# Nanobody design against a ribonuclease P protein component from Chloroflexota

Target sequence: MSPIRIKKENRLRKTKEFSLVYSKGDSWVNELLVLKAMPNGIQGVTRFGFSVGKRAGNAVVRNTIKRRTREAVRHIPIVDGWDLVFIAKSRANKAKYNQLLSSVHNLLEKASLLNTGTTSQE

Starting nanobody, numbered sequentially along the chain: QVQLVESGGGLVQAGGSLRLSCAASGFAVSKKRMAWYRQAPGKEREWVAAIYRAGNVTRYADSVKGRFTISRDNAKNTVYLQMNSLKPEDTAVYYCNVEDNRYPFDDTDYWGQGTQVTVSA

Predicted structure:
Amino acid sequence: MSPIRIKKENRLRKTKEFSLVYSKGDSWVNELLVLKAMPNGIQGVTRFGFSVGKRAGNAVVRNTIKRRTREAVRHIPIVDGWDLVFIAKSRANKAKYNQLLSSVHNLLEKASLLNTGTTSQE
Amino acid sequence: QVQLVESGGGLVQAGGSLRLSCAASGFAVSKKRMAWYRQAPGKEREWVAAIYRAGNVTRYADSVKGRFTISRDNAKNTVYLQMNSLKPEDTAVYYCNVEDNRYPFDDTDYWGQGTQVTVSA
């Protein structure tokens, strides 16, 4: 699968958009990340938000984790029509990229949000 | 304390219908994402359908879209899978699933014992 480009329309930007996902969405957790997700009612568009827990490090460390998590998401096929927030836990600051990629994939598989048409075995 | 008990399976001819039930205890089905999976002999378990907390949105595997419907009855704390236009390929043990997603120790799946569905040609 080719990585998707995360364009402006594919980003959650406003505080109220994040808050809605936090309050109304379903939640999944593993060692590195939390995923919160809800349907968005926007035809053909999935939007992504990225957040990092305060204990993950200083601003430079947290921004690096966000960028790497966003890059991992680009490589995974995800269903259309959802708002997703990935929240990095403090342990993510020491994760290698392949661990982040596996963590993102695992959460999307748990959520049944992979765009494969069937349950992933990975 | 979480328990899931599936029922409603059986033998049915191709083209027929069955309704599976998943009775839940230890949590409210209205507050969790609920799913059905199935496993045919010699194959990996595969996802079939999900119903999400947000908006009662449903999703289905491509192989069952248009034929299967997931729903829930909050008063009975039960999730259903209505299976129509059944095919021999639908023969499998069907499992109900909920994931314990309580942060930060949210890494436990709960599964029922399963109910057998056999679809004869």
């Amino acid at each position: 699968m080719s990585p998707i480009r995360i364009k402006k329309e594919n980003r959650l930007r406003k505080t109220k958009e994040f808050s809605l996902v936090y309050s109304k969405g379903d939640s999944w957790v593993n060692e590195l990340l939390v995923l919160k997700a809800m349907p968005n009612g926007i035809q053909g568009v999935t939007r992504f938000g990225f957040s990092v827990g305060k204990r993950a490090g200083n601003a430079v460390v947290r921004n690096t984790i966000k960028r790497r998590t966003r890059e991992a998401v680009r490589h995974i096929p995800i269903v259309d029509g959802w708002d997703l927030v990935f929240i990095a836990k403090s342990r993510a600051n020491k994760a290698k990229y392949n661990q982040l990629l596996s963590s993102v994939h695992n959460l999307l598989e748990k959520a049944s949000l992979l765009n494969t048409g069937t349950t992933s075995q990975e | 304390q979480v328990q899931l008990v599936e029922s409603g399976g059986g033998l049915v001819q191709a083209g027929g219908s069955l309704r599976l039930s998943c009775a839940a205890s230890g949590f409210a089905v209205s507050k969790k994402r609920m799913a059905w999976y199935r496993q045919a002999p010699g194959k990996e378990r595969e996802w079939v359908a999900a119903i999400y907390r947000a908006g009662n949105v449903t999703r289905y595997a491509d192989s069952v879209k248009g034929r299967f419907t997931i729903s829930r009855d909050n008063a009975k704390n039960t999730v259903y899978l209505q299976m129509n236009s059944l095919k021999p390929e639908d023969t499998a043990v069907y499992y109900c699933n909920v994931e314990d997603n309580r942060y930060p120790f949210d890494d436990t799946d709960y599964w029922g014992q399963g109910t057998q569905v056999t679809v004869s040609a």

All structures and outcomes described here were computed, and none was measured experimentally.

## 1. Y52L and E99K

In the starting design, the first template, CDR2 residue Tyr52 lay against target Trp28 and Trp82 and hydrogen-bonded to the backbone of Ala111 and Ser112. Glu99 in CDR3 formed a salt bridge with target Lys110.

The double variant was predicted to be strongly affinity-lowering and could not be placed reliably on the target. Leucine lacks tyrosine's ring and hydroxyl, and Lys99 might repel Lys110, but the two effects could not be separated.

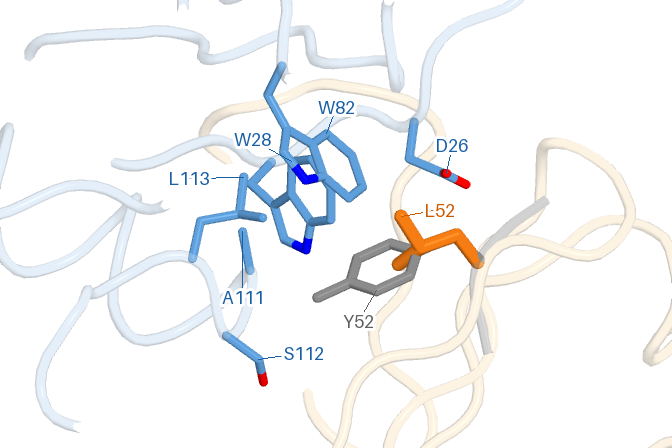
Y52L laid onto the template's pose near Trp28, Trp82, Ala111 and Ser112, with the old side chain gray, the new one orange and target residues blue. Here and below, any dashes link polar atoms that lie close in one sampled model; some don't hold up in repeat predictions, and the text doesn't count them.

## 2. Y52R

Arginine replaced Tyr52, the binder residue that bridged the two target tryptophans and the Ala111–Ser112 backbone.

The modelled interface was far worse than the template's, with no dependable binding position. Arginine can donate hydrogen bonds, but its flexible, charged side chain was probably a poor substitute for a ring in this aromatic site.

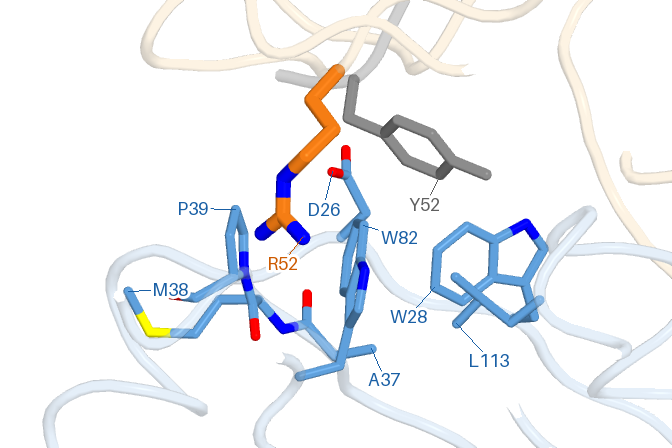
Y52R overlaid on the template's pose, with target Asp26, Trp28, Pro39 and Trp82.

## 3. Y52E

Glutamate was tried at the same position, in place of tyrosine's ring contacts and backbone hydrogen bonds.

Predicted affinity fell steeply, and the complex was left uncertain. A carboxylate is costly to bury beside tryptophans and cannot donate a hydrogen bond to a backbone carbonyl, which may explain the loss.

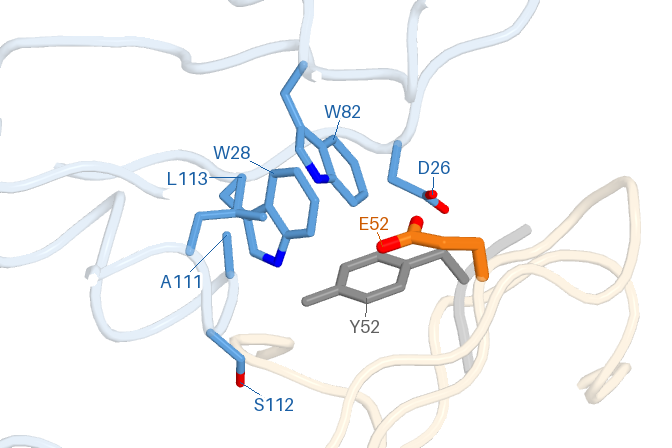
Y52E overlaid on the template's pose, with target Trp28, Trp82, Ala111 and Ser112.

## 4. V57D

Val57, in the binder's CDR2, rested against target Pro39.

The model indicated severely impaired binding for V57D and found no convincing arrangement. Proline's ring offers a nonpolar surface that suits valine, and aspartate would likely have shed water there without gaining a polar partner.

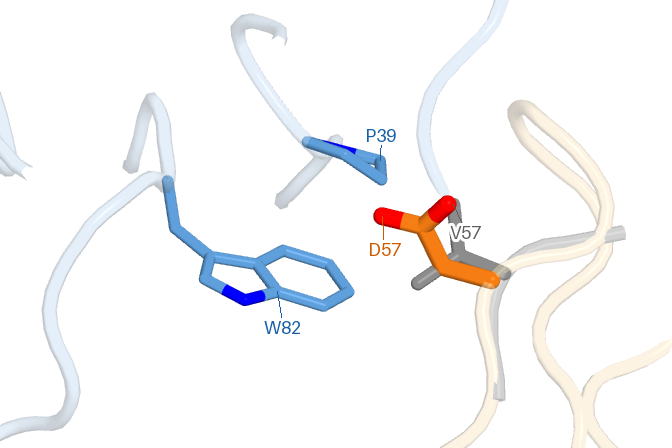
V57D beside target Pro39 and Trp82.

## 5. N101P

Asn101 in CDR3 touched target Ser27 and hydrogen-bonded to its backbone.

N101P was classed as strongly affinity-enhancing in the prediction and became the template. Pro101 made no lasting contact with the target, so its contacts did not explain the gain. Proline restricts the backbone and may have held CDR3 in a favorable shape.

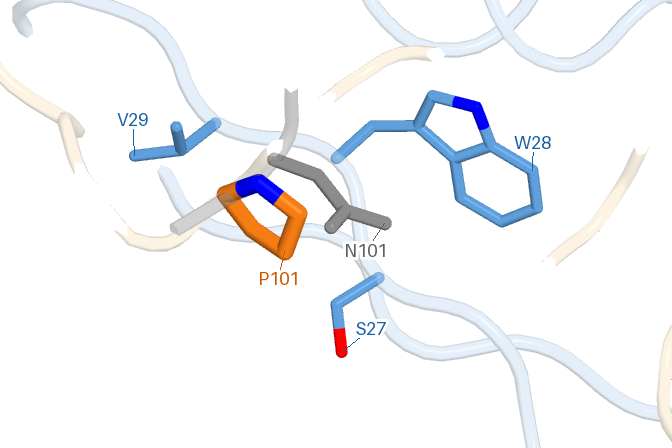
N101P near target Ser27, Trp28 and Val29.

## 6. K32Y

Lys32 in CDR1 only grazed target Asp26.

With tyrosine there, the computed interface was much poorer than the template's, and the nanobody had no well-defined placement. So light a contact hardly accounted for this. Lysine may have supplied longer-range attraction to Asp26 or supported the shape of CDR1.

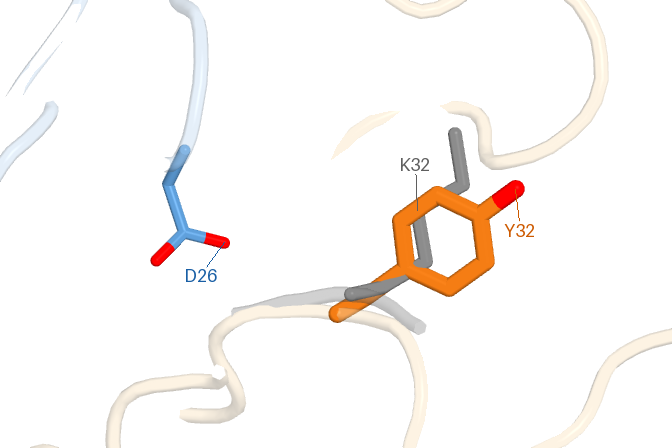
K32Y next to target Asp26.

## 7. R33T

Arg33 in CDR1 lay along target Asp26, Trp28 and Ala111. It hydrogen-bonded to Ser112 and the backbone of Lys110 and Ala111, while its own backbone bonded to Asp26.

Affinity after R33T was predicted to be far lower, and no trustworthy complex emerged. Threonine was probably too short to pass Trp28 and reach those hydrogen-bond acceptors.

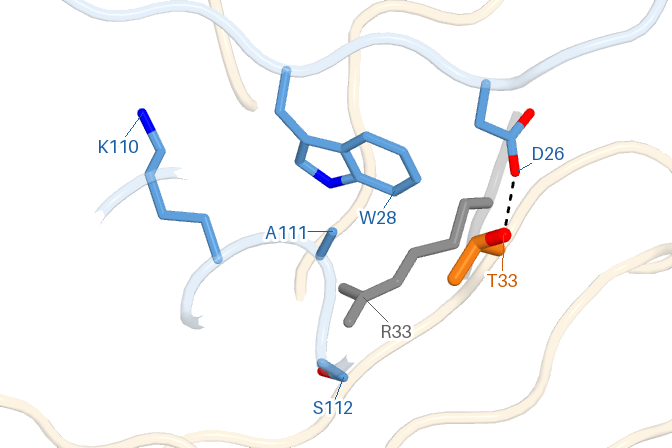
R33T with target Asp26, Trp28, Lys110, Ala111 and Ser112.

## 8. K32E

This mutation reversed the charge of binder Lys32, which made only marginal contact with target Asp26.

The prediction was for badly impaired binding, without a settled position on the target. Repulsion from Asp26 was plausible, but neutral tyrosine had fared badly too, so losing the lysine itself was the simpler explanation for both.

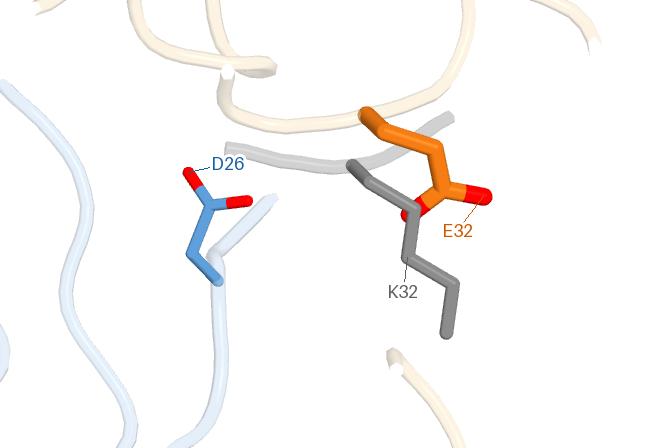
K32E next to target Asp26.

## 9. R33K and D107S

Binder Arg33 reached past target Asp26 and Trp28 to hydrogen-bond along the stretch from Lys110 to Ser112. Asp107 in CDR3 touched target Asn30.

The pair was predicted to be affinity-enhancing, and both mutations entered the template. Lys33 kept contact with Trp28 and Ala111 and the bonds to Ser112 and the Lys110 backbone. Ser107 hydrogen-bonded to the backbone of target Val29 and, through its own backbone, to Lys110.

Elsewhere, binder Asp109 gained a salt bridge with Lys110, and the Ala54 backbone bonded to Asp26. Binder Arg53 traded packing against target Lys24 for a bond to its backbone. The added polar contacts probably helped, but neither mutation could be credited alone.

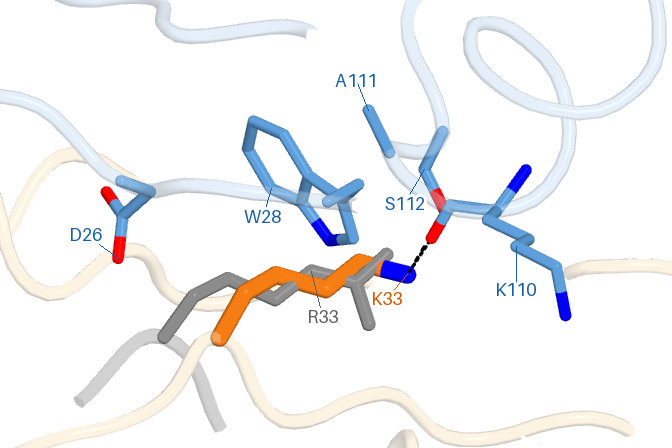
R33K with target Asp26, Trp28, Lys110, Ala111 and Ser112.

## 10. D106E

Asp106 in CDR3 sat against target Glu31.

The predicted interface for D106E was about equal to the template's, and the mutation was not kept. Glu106 touched both Asn30 and Glu31, and binder Asp62 gained contact with target Thr118. Any benefit may have been offset by the new carboxylate lying close to that of Glu31.

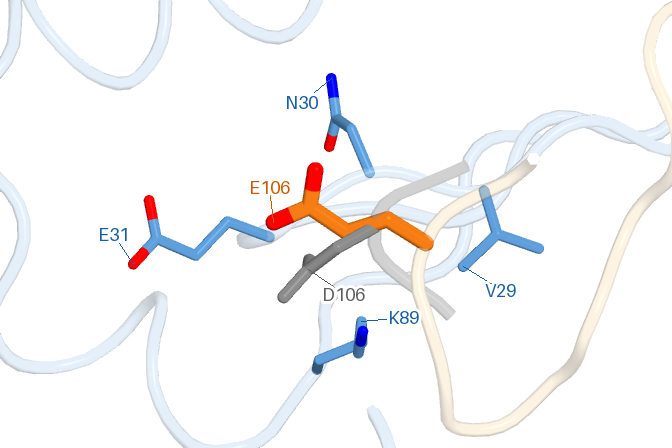
D106E near target Val29, Asn30, Glu31 and Lys89.

## 11. K33L

Binder Lys33 leaned on target Trp28 and Ala111 and hydrogen-bonded to Ser112 and the Lys110 backbone.

Computed affinity dropped sharply with leucine, and the binding mode became unclear. Leucine could supply nonpolar contact but no side-chain hydrogen bonds. Together with the threonine result, this suggested that the site needed a long side chain ending in a positively charged donor.

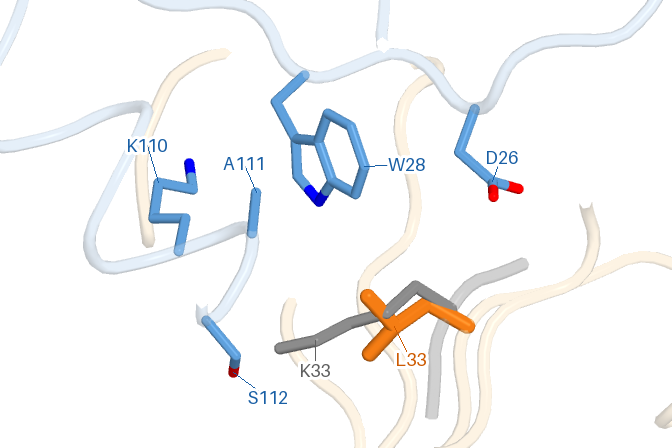
K33L with target Trp28, Lys110, Ala111 and Ser112.

## 12. R59I and S107D

Arg59 in CDR2 touched target Val79 and hydrogen-bonded to the Ser112 backbone. Binder Ser107, here returned to aspartate, bonded to target Val29 and Lys110.

Modelling pointed to heavily impaired binding and gave no credible complex. Isoleucine could not make arginine's hydrogen bond, and aspartate lacked serine's hydroxyl. Asp107 had been compatible with binding in earlier templates, which cast suspicion on R59I, although that mutation was not tested alone.

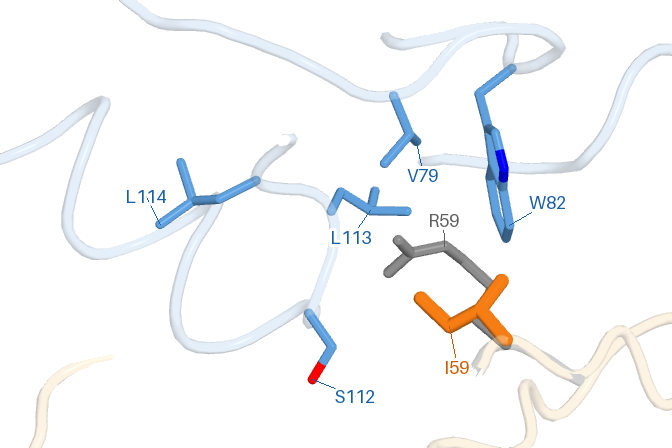
R59I overlaid on the template's pose, with target Val79, Trp82, Ser112 and Leu114.

## 13. Y52N

In this template, binder Tyr52 contacted target Trp28, Trp82, Ala111 and Leu113, and still bonded to the backbone of Ala111 and Ser112.

Y52N was predicted to be strongly affinity-lowering, leaving the nanobody's position unresolved. Asparagine can hydrogen-bond but is much shorter. As with the other replacements, the likely problem was losing a ring that both filled the site and carried a hydroxyl to the target backbone.

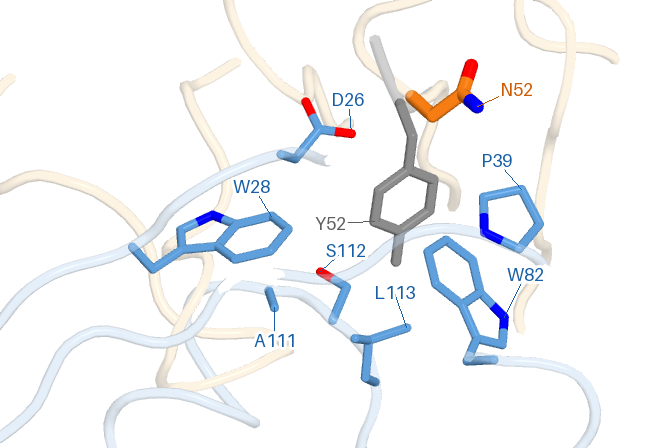
Y52N overlaid on the template's pose, with target Trp28, Trp82, Ala111, Ser112 and Leu113.

## 14. E99N

Binder Glu99 now touched only target Trp28, having lost its original salt bridge with Lys110.

The modelled interface for E99N was better than the template's, and the mutation was carried forward. Asn99 contacted both Trp28 and Lys110. With binder Asp109 already pairing with that lysine, a neutral amide was perhaps easier to accommodate beside the tryptophan than an unpaired charge.

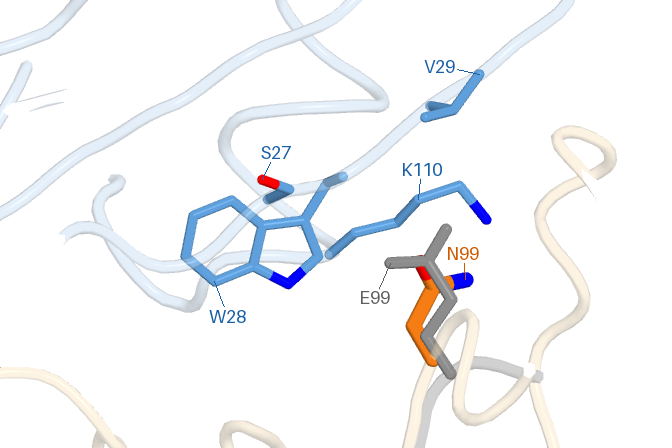
E99N near target Ser27, Trp28, Val29 and Lys110.

## 15. A54V

Ala54 in CDR2 sat against target Pro39.

Expected affinity after A54V was essentially unchanged, so the template kept alanine. Val54 also touched Pro39, while binder Arg53 gained a salt bridge with target Asp26 and Arg59 a bond to the Leu114 backbone. The site seemed to accept either small nonpolar residue, and the extra contacts brought no clear benefit.

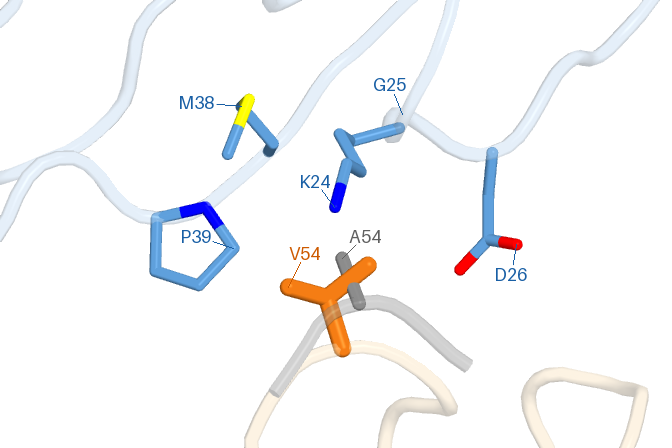
A54V near target Gly25, Asp26, Met38 and Pro39.

## Final design and target preferences

The best design carried R33K, E99N, N101P and D107S. It was predicted to bind far better than the starting nanobody, with a confidently modelled interface.

Final sequence: QVQLVESGGGLVQAGGSLRLSCAASGFAVSKKKMAWYRQAPGKEREWVAAIYRAGNVTRYADSVKGRFTISRDNAKNTVYLQMNSLKPEDTAVYYCNVNDPRYPFDSTDYWGQGTQVTVSA

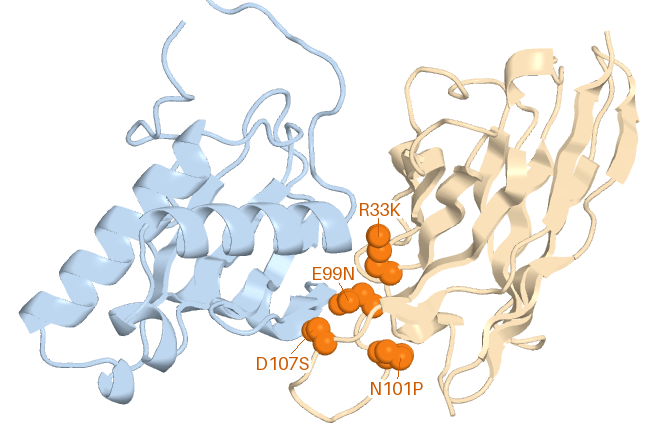
The final complex, with the target pale blue, the binder pale orange and side chains that differ from the start as orange spheres.

The predictions favored an interface built on target Trp28, Trp82 and the stretch from Lys110 to Leu113. On the binder, position 52 called for tyrosine's ring and hydroxyl, and position 33 for a long, basic hydrogen-bond donor, lysine or arginine. Arg59 and framework Trp47 added bonds to target Ser112, and Arg53 held the backbone near Gly25. Target Pro39 suited small nonpolar side chains at binder positions 54 and 57.

In CDR3, the predictions favored proline at 101, neutral asparagine at 99 and, in combination with Lys33, serine at 107, with Asp109 paired to target Lys110. They argued against replacing Tyr52, putting a shorter uncharged residue at 33, placing an acid at 57, or giving up Lys32, however slight its contact appeared.